Interviewer: The site on this DUF2087 domain-containing protein from Actinomycetota mixes greasy helical surface with charged side chains of both signs. How does a small binder cover one while accommodating the other?

The target sequence is MDGLRGFVSDGRLLRLPARQSKRRVVLAHLALSFEPGRRFPEKEVDVVLRAWCAGGETDHVAVRRHLVDEGLLSRADGVYWRSGGWVDVLG

The starting minibinder, 92 residues long, is SKTEKRFIELPHGILKSARILGLEGYSLPLMHLFPDGLIALAIFLEEGTPESRERLERYIKEAKEKVKSFPPKLRKLVEELLEKYEEVVANN

The predicted pose of the binder on its target:
């Protein structure tokens, strides 16, 4: 719960933690914005992430890269989706 | 633009109000609802195509239905946001 304190406030990312374990918690919270089972073109991902990053210290492109690197979002051919539930199963 | 910036700030204010009102149980529904609206609005303002207009109009209609299950004070705040989205549709 309070792993977000100091980093996230009411839908705004103030700064991204430098420590990987804390950073993953924050990124996982942001990933909740992307509903499982839906696909998002990169443009749409960036709309959401720019809203999170507005007025904060972190560039939304860096956040997008971290979300993929941490395995919270998957991507192919410019399309993103929530990892780990899923979609992976497809059918 | 000043319009786009304002519409980024409104969801933040509603999330803050939900926290102040003790309604954090609605954070997840809001975190799904708000991104869809921001996406639809941004695409409509950028592209202005019939398809993007329809997407925003559909979002507004669906969001109005979803918020009927919300506590009255939270529902009112989201409905005020949706009215502003309707104004954007009407003025473009």
């Amino acid at each position: 719960m309070d792993g977000l304190r100091g980093f996230v406030s009411d839908g705004r990312l103030l700064r991204l933690p430098a420590r990987q374990s804390k950073r993953r918690v924050v990124l996982a919270h942001l990933a909740l914005s992307f509903e499982p089972g839906r696909r998002f073109p990169e443009k749409e991902v960036d709309v959401v992430l720019r809203a999170w990053c507005a007025g904060g210290e972190t560039d939304h492109v860096a956040v997008r890269r971290h979300l993929v690197d941490e395995g919270l979002l998957s991507r192919a051919d410019g399309v993103y989706w929530r990892s780990g539930g899923w979609v992976d199963v497809l059918g | 633009s000043k319009t786009e910036k304002r519409f980024i700030e409104l969801p933040h204010g509603i999330l803050k109000s939900a926290r102040i009102l003790g309604l954090e149980g609605y954070s997840l529904p809001l975190m799904h609802l708000f991104p869809d609206g921001l996406i639809a609005l941004a695409i409509f303002l950028e592209e202005g195509t019939p398809e993007s207009r329809e997407r925003l109009e559909r979002y507004i209609k669906e969001a109005k239905e979803k918020v009927k299950s919300f506590p009255p004070k939270l529902r009112k705040l989201v409905e005020e946001l949706l009215e502003k989205y309707e104004e954007v549709v009407a003025n473009n």

Designer: We can follow substitutions in the binder, comparing each variant with the running best. All the structures and binding effects here are inferred by computation, and none is measured.

Interviewer: Take Arg19Lys, Leu28Phe and Ala42Arg. Arg19 forms a salt bridge with target Asp10, Leu28 grazes target Leu32, and Ala42 rests against target Val47. Is the binder predicted to become less sticky?

Designer: Yes, far less. Phe28 meets Leu32 and Arg42 stays against Val47, but Lys19 holds no lasting contact. Losing that bridge may matter, though the substitutions cannot be judged separately.

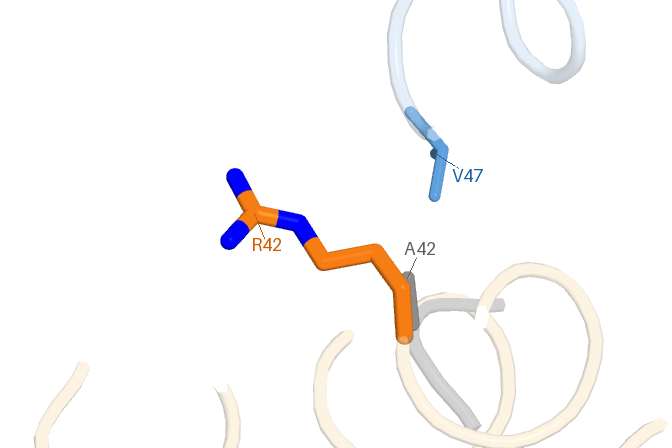
Ala42Arg beside target Val47, with the old side chain gray, the new one orange and target residues blue. Only one of the repeated predictions is pictured each time, with dashes for its possible hydrogen bonds; the text counts only contacts that most of the models share.

Interviewer: Glu9Thr, Met31Ile and Glu46Asp come next. Glu9 and Glu46 pair with target Arg12 and Lys43 respectively, while Met31 lies against target His29, Leu32 and Trp52. True or false: predicted binding changes very little.

Designer: False; it deteriorates sharply, and no reliable bound arrangement emerges. All these replacements shorten a side chain's reach, which could be the difficulty.

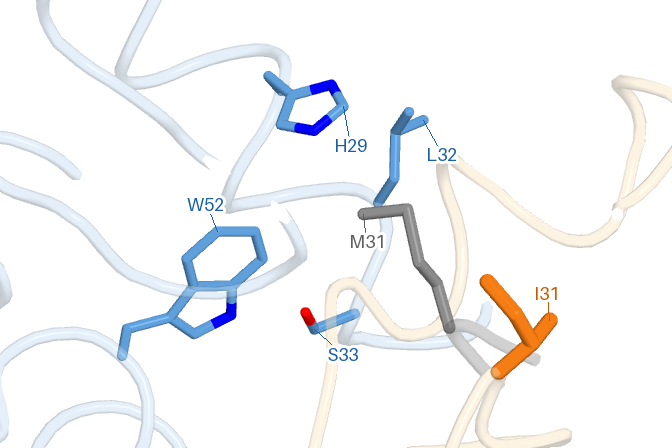
Met31Ile overlaid on the earlier pose, near target His29, Leu32, Ser33 and Trp52.

Interviewer: Lys16, in the binder's first helix, leans on target Asp10. What happens to predicted binding with Lys16Glu?

Designer: It deteriorates greatly. Glu16 puts a negative charge beside Asp10, and binder Leu15 and Arg19 both lose hold of that residue. Binder Ile43 also leaves target Lys43. Repulsion between the carboxylates is the likely cause.

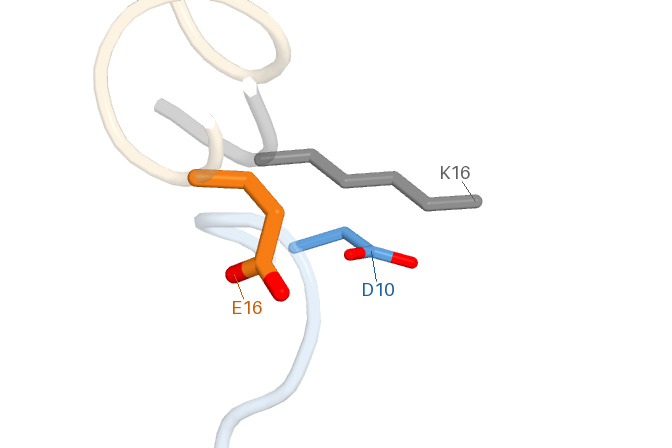
Lys16Glu beside target Asp10.

Interviewer: Consider Arg19His, His32Lys and Ala42Tyr. Arg19 pairs with target Asp10, His32 hydrogen-bonds to target Leu32's backbone and touches target Glu35, and Ala42 meets target Val47. Do they reduce predicted affinity?

Designer: Yes, it seems to fall steeply. Tyr42 keeps Val47, but His19 only brushes Asp10 and Lys32 finds no stable partner. The weakened polar contacts plausibly share responsibility.

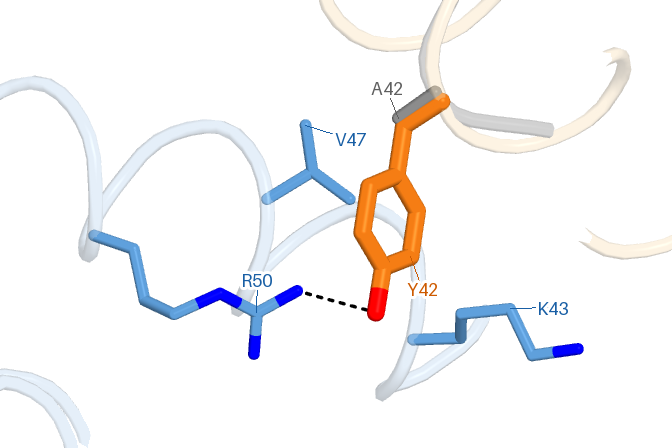
Ala42Tyr with target Lys43, Val47 and Arg50.

Interviewer: Ala42Ser alters that same neighbor of target Val47, this time alone. Would it be worth keeping for binding?

Designer: Not especially; predicted binding barely changes, so the starting design remains the running best. Ser42 still meets Val47, and binder Ile43 gains contact with target Glu44. Serine is probably small enough to stand in for alanine.

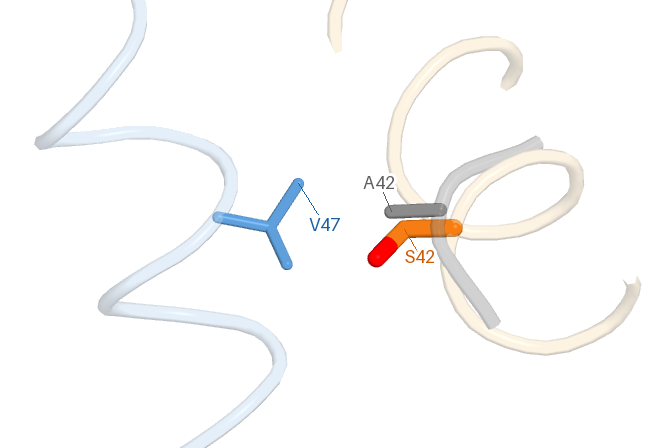
Ala42Ser beside target Val47.

Interviewer: Arg55, in the binder's third helix, bridges to target Glu44 but sits near the like charge of target Arg38. Is Arg55Tyr a predicted improvement or regression?

Designer: A large regression, with no dependable placement on the target. Tyrosine removes the positive charge and adds a rigid ring. I infer that the Glu44 pairing is worth more than relief from Arg38, or that the ring fits poorly.

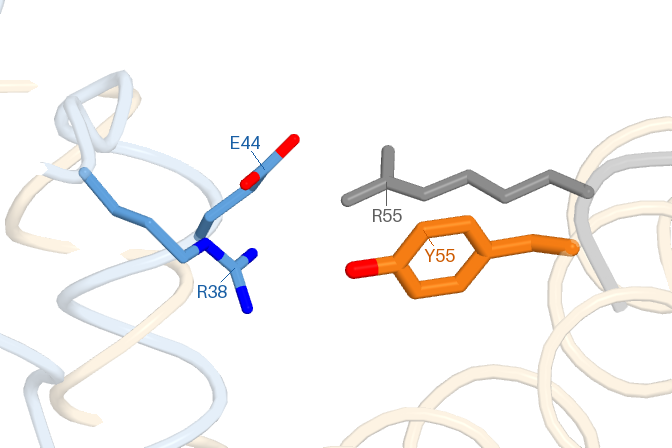
Arg55Tyr overlaid on the earlier pose, near target Arg38 and Glu44.

Interviewer: Now Lys16Asn, Arg19Lys and Ile39Phe. Lys16 and Arg19 engage target Asp10, while Ile39 nestles among target Phe40, Glu44, Val47 and Val48. Does modelled stickiness drop?

Designer: Yes, severely, and the complex becomes uncertain. Less positive charge around Asp10 could contribute, as could a ring crowding the space that isoleucine fills.

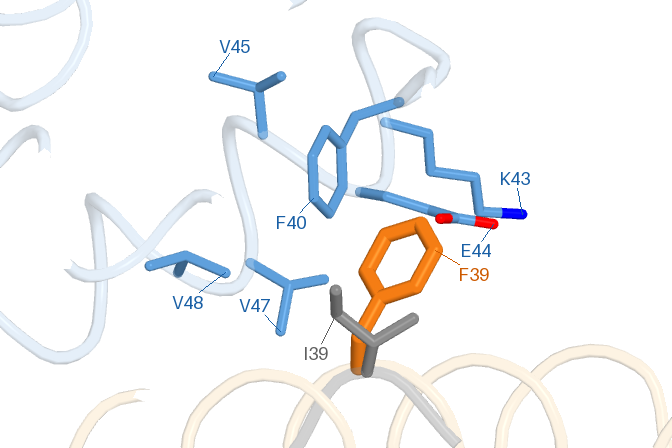
Ile39Phe overlaid on the earlier pose, among target Phe40, Lys43, Glu44, Val45, Val47 and Val48.

Interviewer: Ile39Val trims a single carbon from that same side chain. True or false: predicted binding changes very little.

Designer: False; it deteriorates greatly. Val39 keeps target Glu44 and Val47 but no longer reaches Phe40 or Val48, and binder Met31 loses target Leu32. The extra carbon apparently helps fill this largely hydrophobic patch.

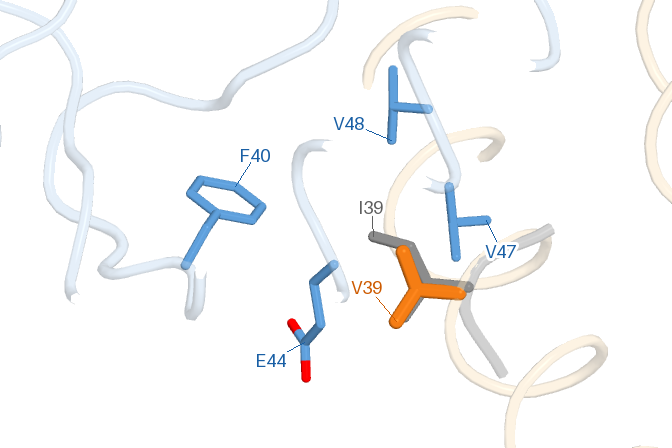
Ile39Val with target Phe40, Glu44, Val47 and Val48.

Interviewer: Leu15 touches target Asp10, Met31 contacts target His29, Leu32 and Trp52, and Ala42 meets target Val47. What happens to predicted binding with Leu15Met, Met31Gln and Ala42Ser?

Designer: It probably improves, and this variant becomes the running best. Met15 and Ser42 keep their predecessors' partners. Gln31 lies against target Leu32, Ser33 and Trp52, hydrogen-bonding to Ser33 and the His29 backbone. Binder Ile39 and Ile43 lose target Phe40 and Lys43, respectively. Glutamine offers roughly methionine's reach with a polar tip, an appealing explanation, but Met15 may contribute too. Ala42Ser alone makes little difference.

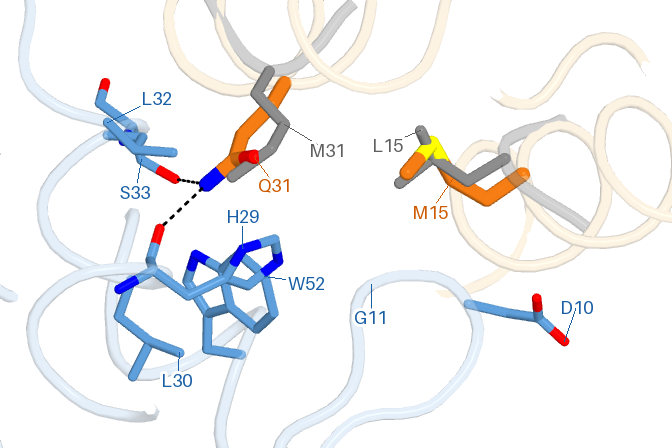
Met31Gln and Leu15Met with target Asp10, Gly11, His29, Leu30, Leu32, Ser33 and Trp52.

Interviewer: On that background come Met15Val, Leu28Arg and Arg55Tyr. The old residues contact target Asp10, Leu32 and Glu44, respectively. Is computed affinity reduced?

Designer: Yes, it seems much lower, and the binder has no convincing placement. Arg55Tyr is damaging by itself in the starting design and might suffice here, so we learn little about its companions.

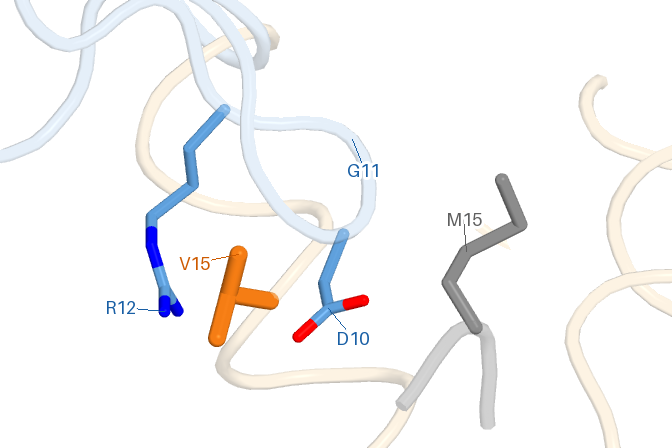
Met15Val overlaid on the earlier pose, near target Asp10, Gly11 and Arg12.

Interviewer: Suppose we adopt Gln31Arg, Ile39Glu and Glu47Asp. Gln31 hydrogen-bonds to target His29 and Ser33, Ile39 touches target Glu44, Val47 and Val48, and Glu47 pairs with target Lys43. Are they worth keeping?

Designer: No, predicted binding declines steeply, without a trustworthy complex. Glu39 would bring an acid against valines and another acid, while Arg31 may be too long for glutamine's niche. Neither explanation is isolated.

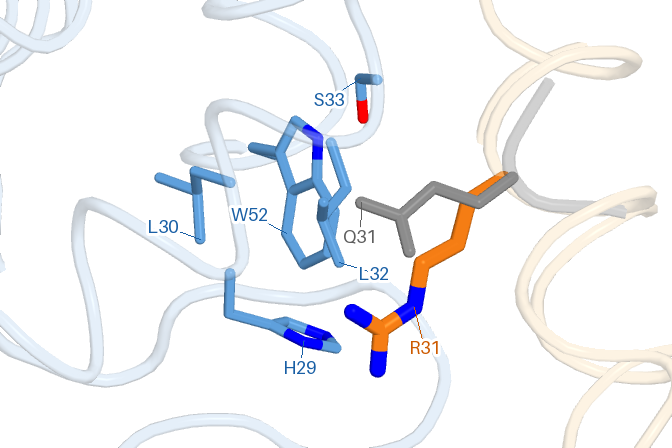
Gln31Arg overlaid on the earlier pose, near target His29, Leu30, Leu32, Ser33 and Trp52.

Interviewer: Glu9 and Arg19 form salt bridges with target Arg12 and Asp10, and Leu38 touches target Val47. Is the variant with Glu9Lys, Arg19Lys and Leu38Tyr an improvement or a regression?

Designer: A major predicted regression, leaving the binding geometry unresolved. Lys9 would face a like charge in Arg12, but the changed group at 19 or added bulk at 38 could also matter.

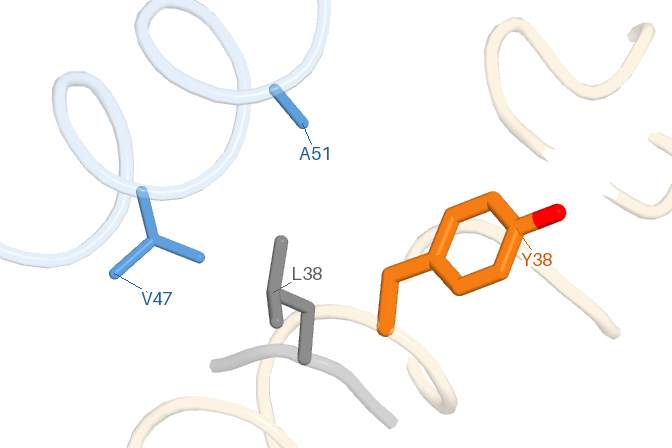
Leu38Tyr with target Val47 and Ala51.

Interviewer: Asp36, in the binder's second helix, pairs with target Arg38. With Asp36Glu, is the binder expected to be less sticky?

Designer: No, stickier, and this becomes the running best. Glu36 retains the salt bridge. Binder Pro35 and Ile39 regain target Ser33 and Phe40, respectively, although binder His32 loses its hydrogen bond to target Leu32's backbone. The longer acid may let the helix settle better while still reaching Arg38.

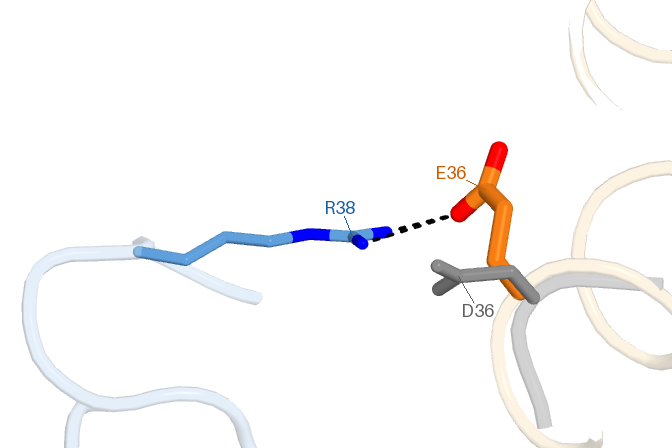
Asp36Glu beside target Arg38.

Interviewer: Next are Lys16Phe, Gln31Tyr and Ile43Lys. Lys16 touches target Asp10, Gln31 bonds to target His29 and Ser33, and Ile43 meets target Glu44. True or false: predicted binding changes very little.

Designer: False; it deteriorates badly, and no credible docking remains. Phe16 removes a charge that suits Asp10, Tyr31 may not reproduce the amide's hydrogen bonds, and Lys43 in the binder could repel the target's own Lys43.

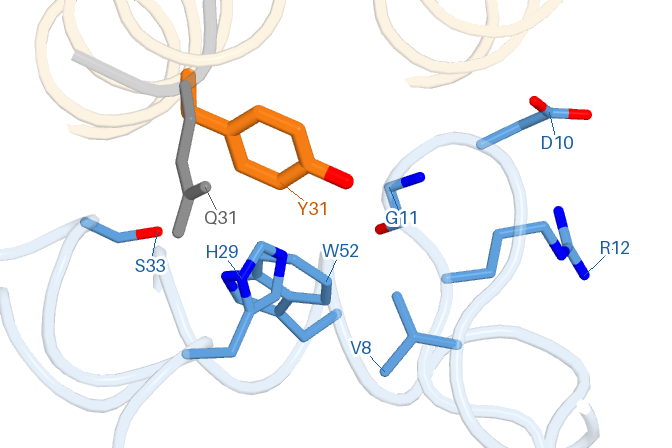
Gln31Tyr overlaid on the earlier pose, with target Val8, Asp10, Gly11, Arg12, His29, Ser33 and Trp52.

Interviewer: Arg19 and Glu36 bridge to target Asp10 and Arg38, and Ile43 touches target Glu44. What does the prediction make of Arg19Trp, Glu36Arg and Ile43Tyr?

Designer: Binding probably deteriorates. Trp19 has no steady partner, Arg36 confronts Arg38's positive charge, and binder Glu47 loses its bridge to target Lys43. Tyr43 lies along that lysine and hydrogen-bonds to Glu44, and binder His32 recovers its backbone bond, but these gains apparently cannot offset the losses.

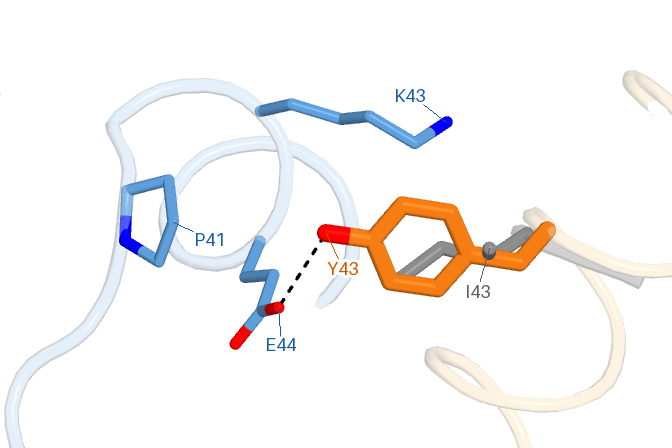
Ile43Tyr with target Pro41, Lys43 and Glu44.

Interviewer: Glu47Asp, by itself, shortens an acid paired with target Lys43. Does it reduce predicted affinity?

Designer: No, affinity seems steady, and the running best is unchanged. Asp47 makes no persistent target contact, so this bridge looks dispensable, perhaps because binder Glu46 also pairs with Lys43.

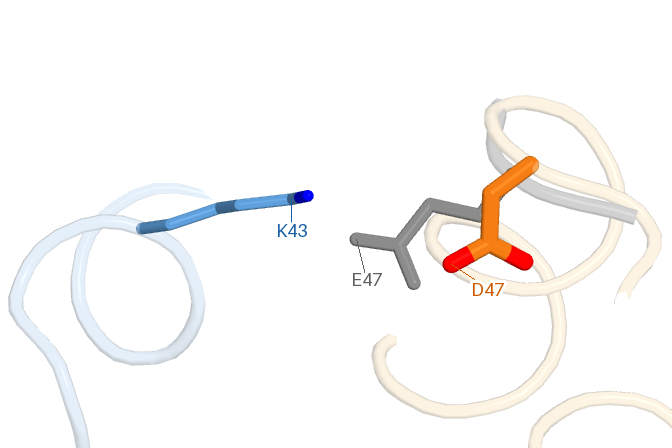
Glu47Asp beside target Lys43.

Interviewer: Gln31 bonds to target His29 and Ser33, while Glu36 and Glu47 pair with target Arg38 and Lys43. Would Gln31Asp, Glu36Trp and Glu47Gln be worth adopting?

Designer: No, predicted binding declines greatly, and the binder sits differently. Asp31 has no lasting contact. Trp36 hydrogen-bonds to target Leu32's backbone and spreads across target Ser33, Phe34, Glu35 and Pro36, while Gln47 touches target Lys43 and Val47. The new contacts seemingly fail to replace the polar anchors at 31 and 36.

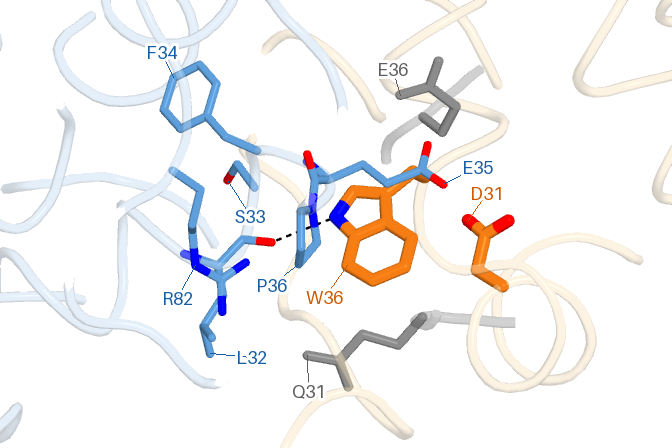
Glu36Trp and Gln31Asp, with the old binder overlaid on the new pose, near target Leu32, Ser33, Phe34, Glu35, Pro36 and Arg82.

Interviewer: Which design comes out best overall?

Designer: The one carrying Leu15Met, Met31Gln, Ala42Ser and Asp36Glu. Its predicted binding is far better than the starting design's, and its interface is modelled with confidence.

Its sequence is SKTEKRFIELPHGIMKSARILGLEGYSLPLQHLFPEGLIALSIFLEEGTPESRERLERYIKEAKEKVKSFPPKLRKLVEELLEKYEEVVANN

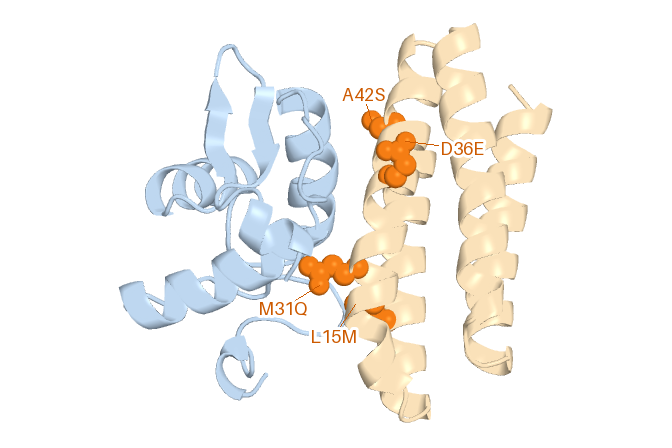
The whole final complex, with the target pale blue, the binder pale orange and side chains that differ from the start as orange spheres.

Interviewer: What does this target want from a binder?

Designer: The predictions favor a close hydrophobic fit with well-placed polar partners around it. In the binder's second helix, Ile39 fills the patch around target Phe40, Val47 and Val48, where even valine falls short. They favor glutamate at 36, facing target Arg38, and a design with Gln31 bonding to target His29 and Ser33. Alanine and serine both serve at 42.

In the first helix, Met15, Lys16 and Arg19 surround target Asp10. Every variant replacing Arg19 fares worse, though always alongside other substitutions. Ile8 touches target Ala51, and His12 bonds to target Gly11, Arg12 and Ala51, but neither is varied. In the third helix, the predictions favor keeping Arg55 opposite target Glu44, whereas the second helix's Glu47 can give up its salt bridge. They argue against an acid beside target Asp10, a smaller side chain at 39, tyrosine at 55 and, more tentatively, a positive charge facing target Arg38.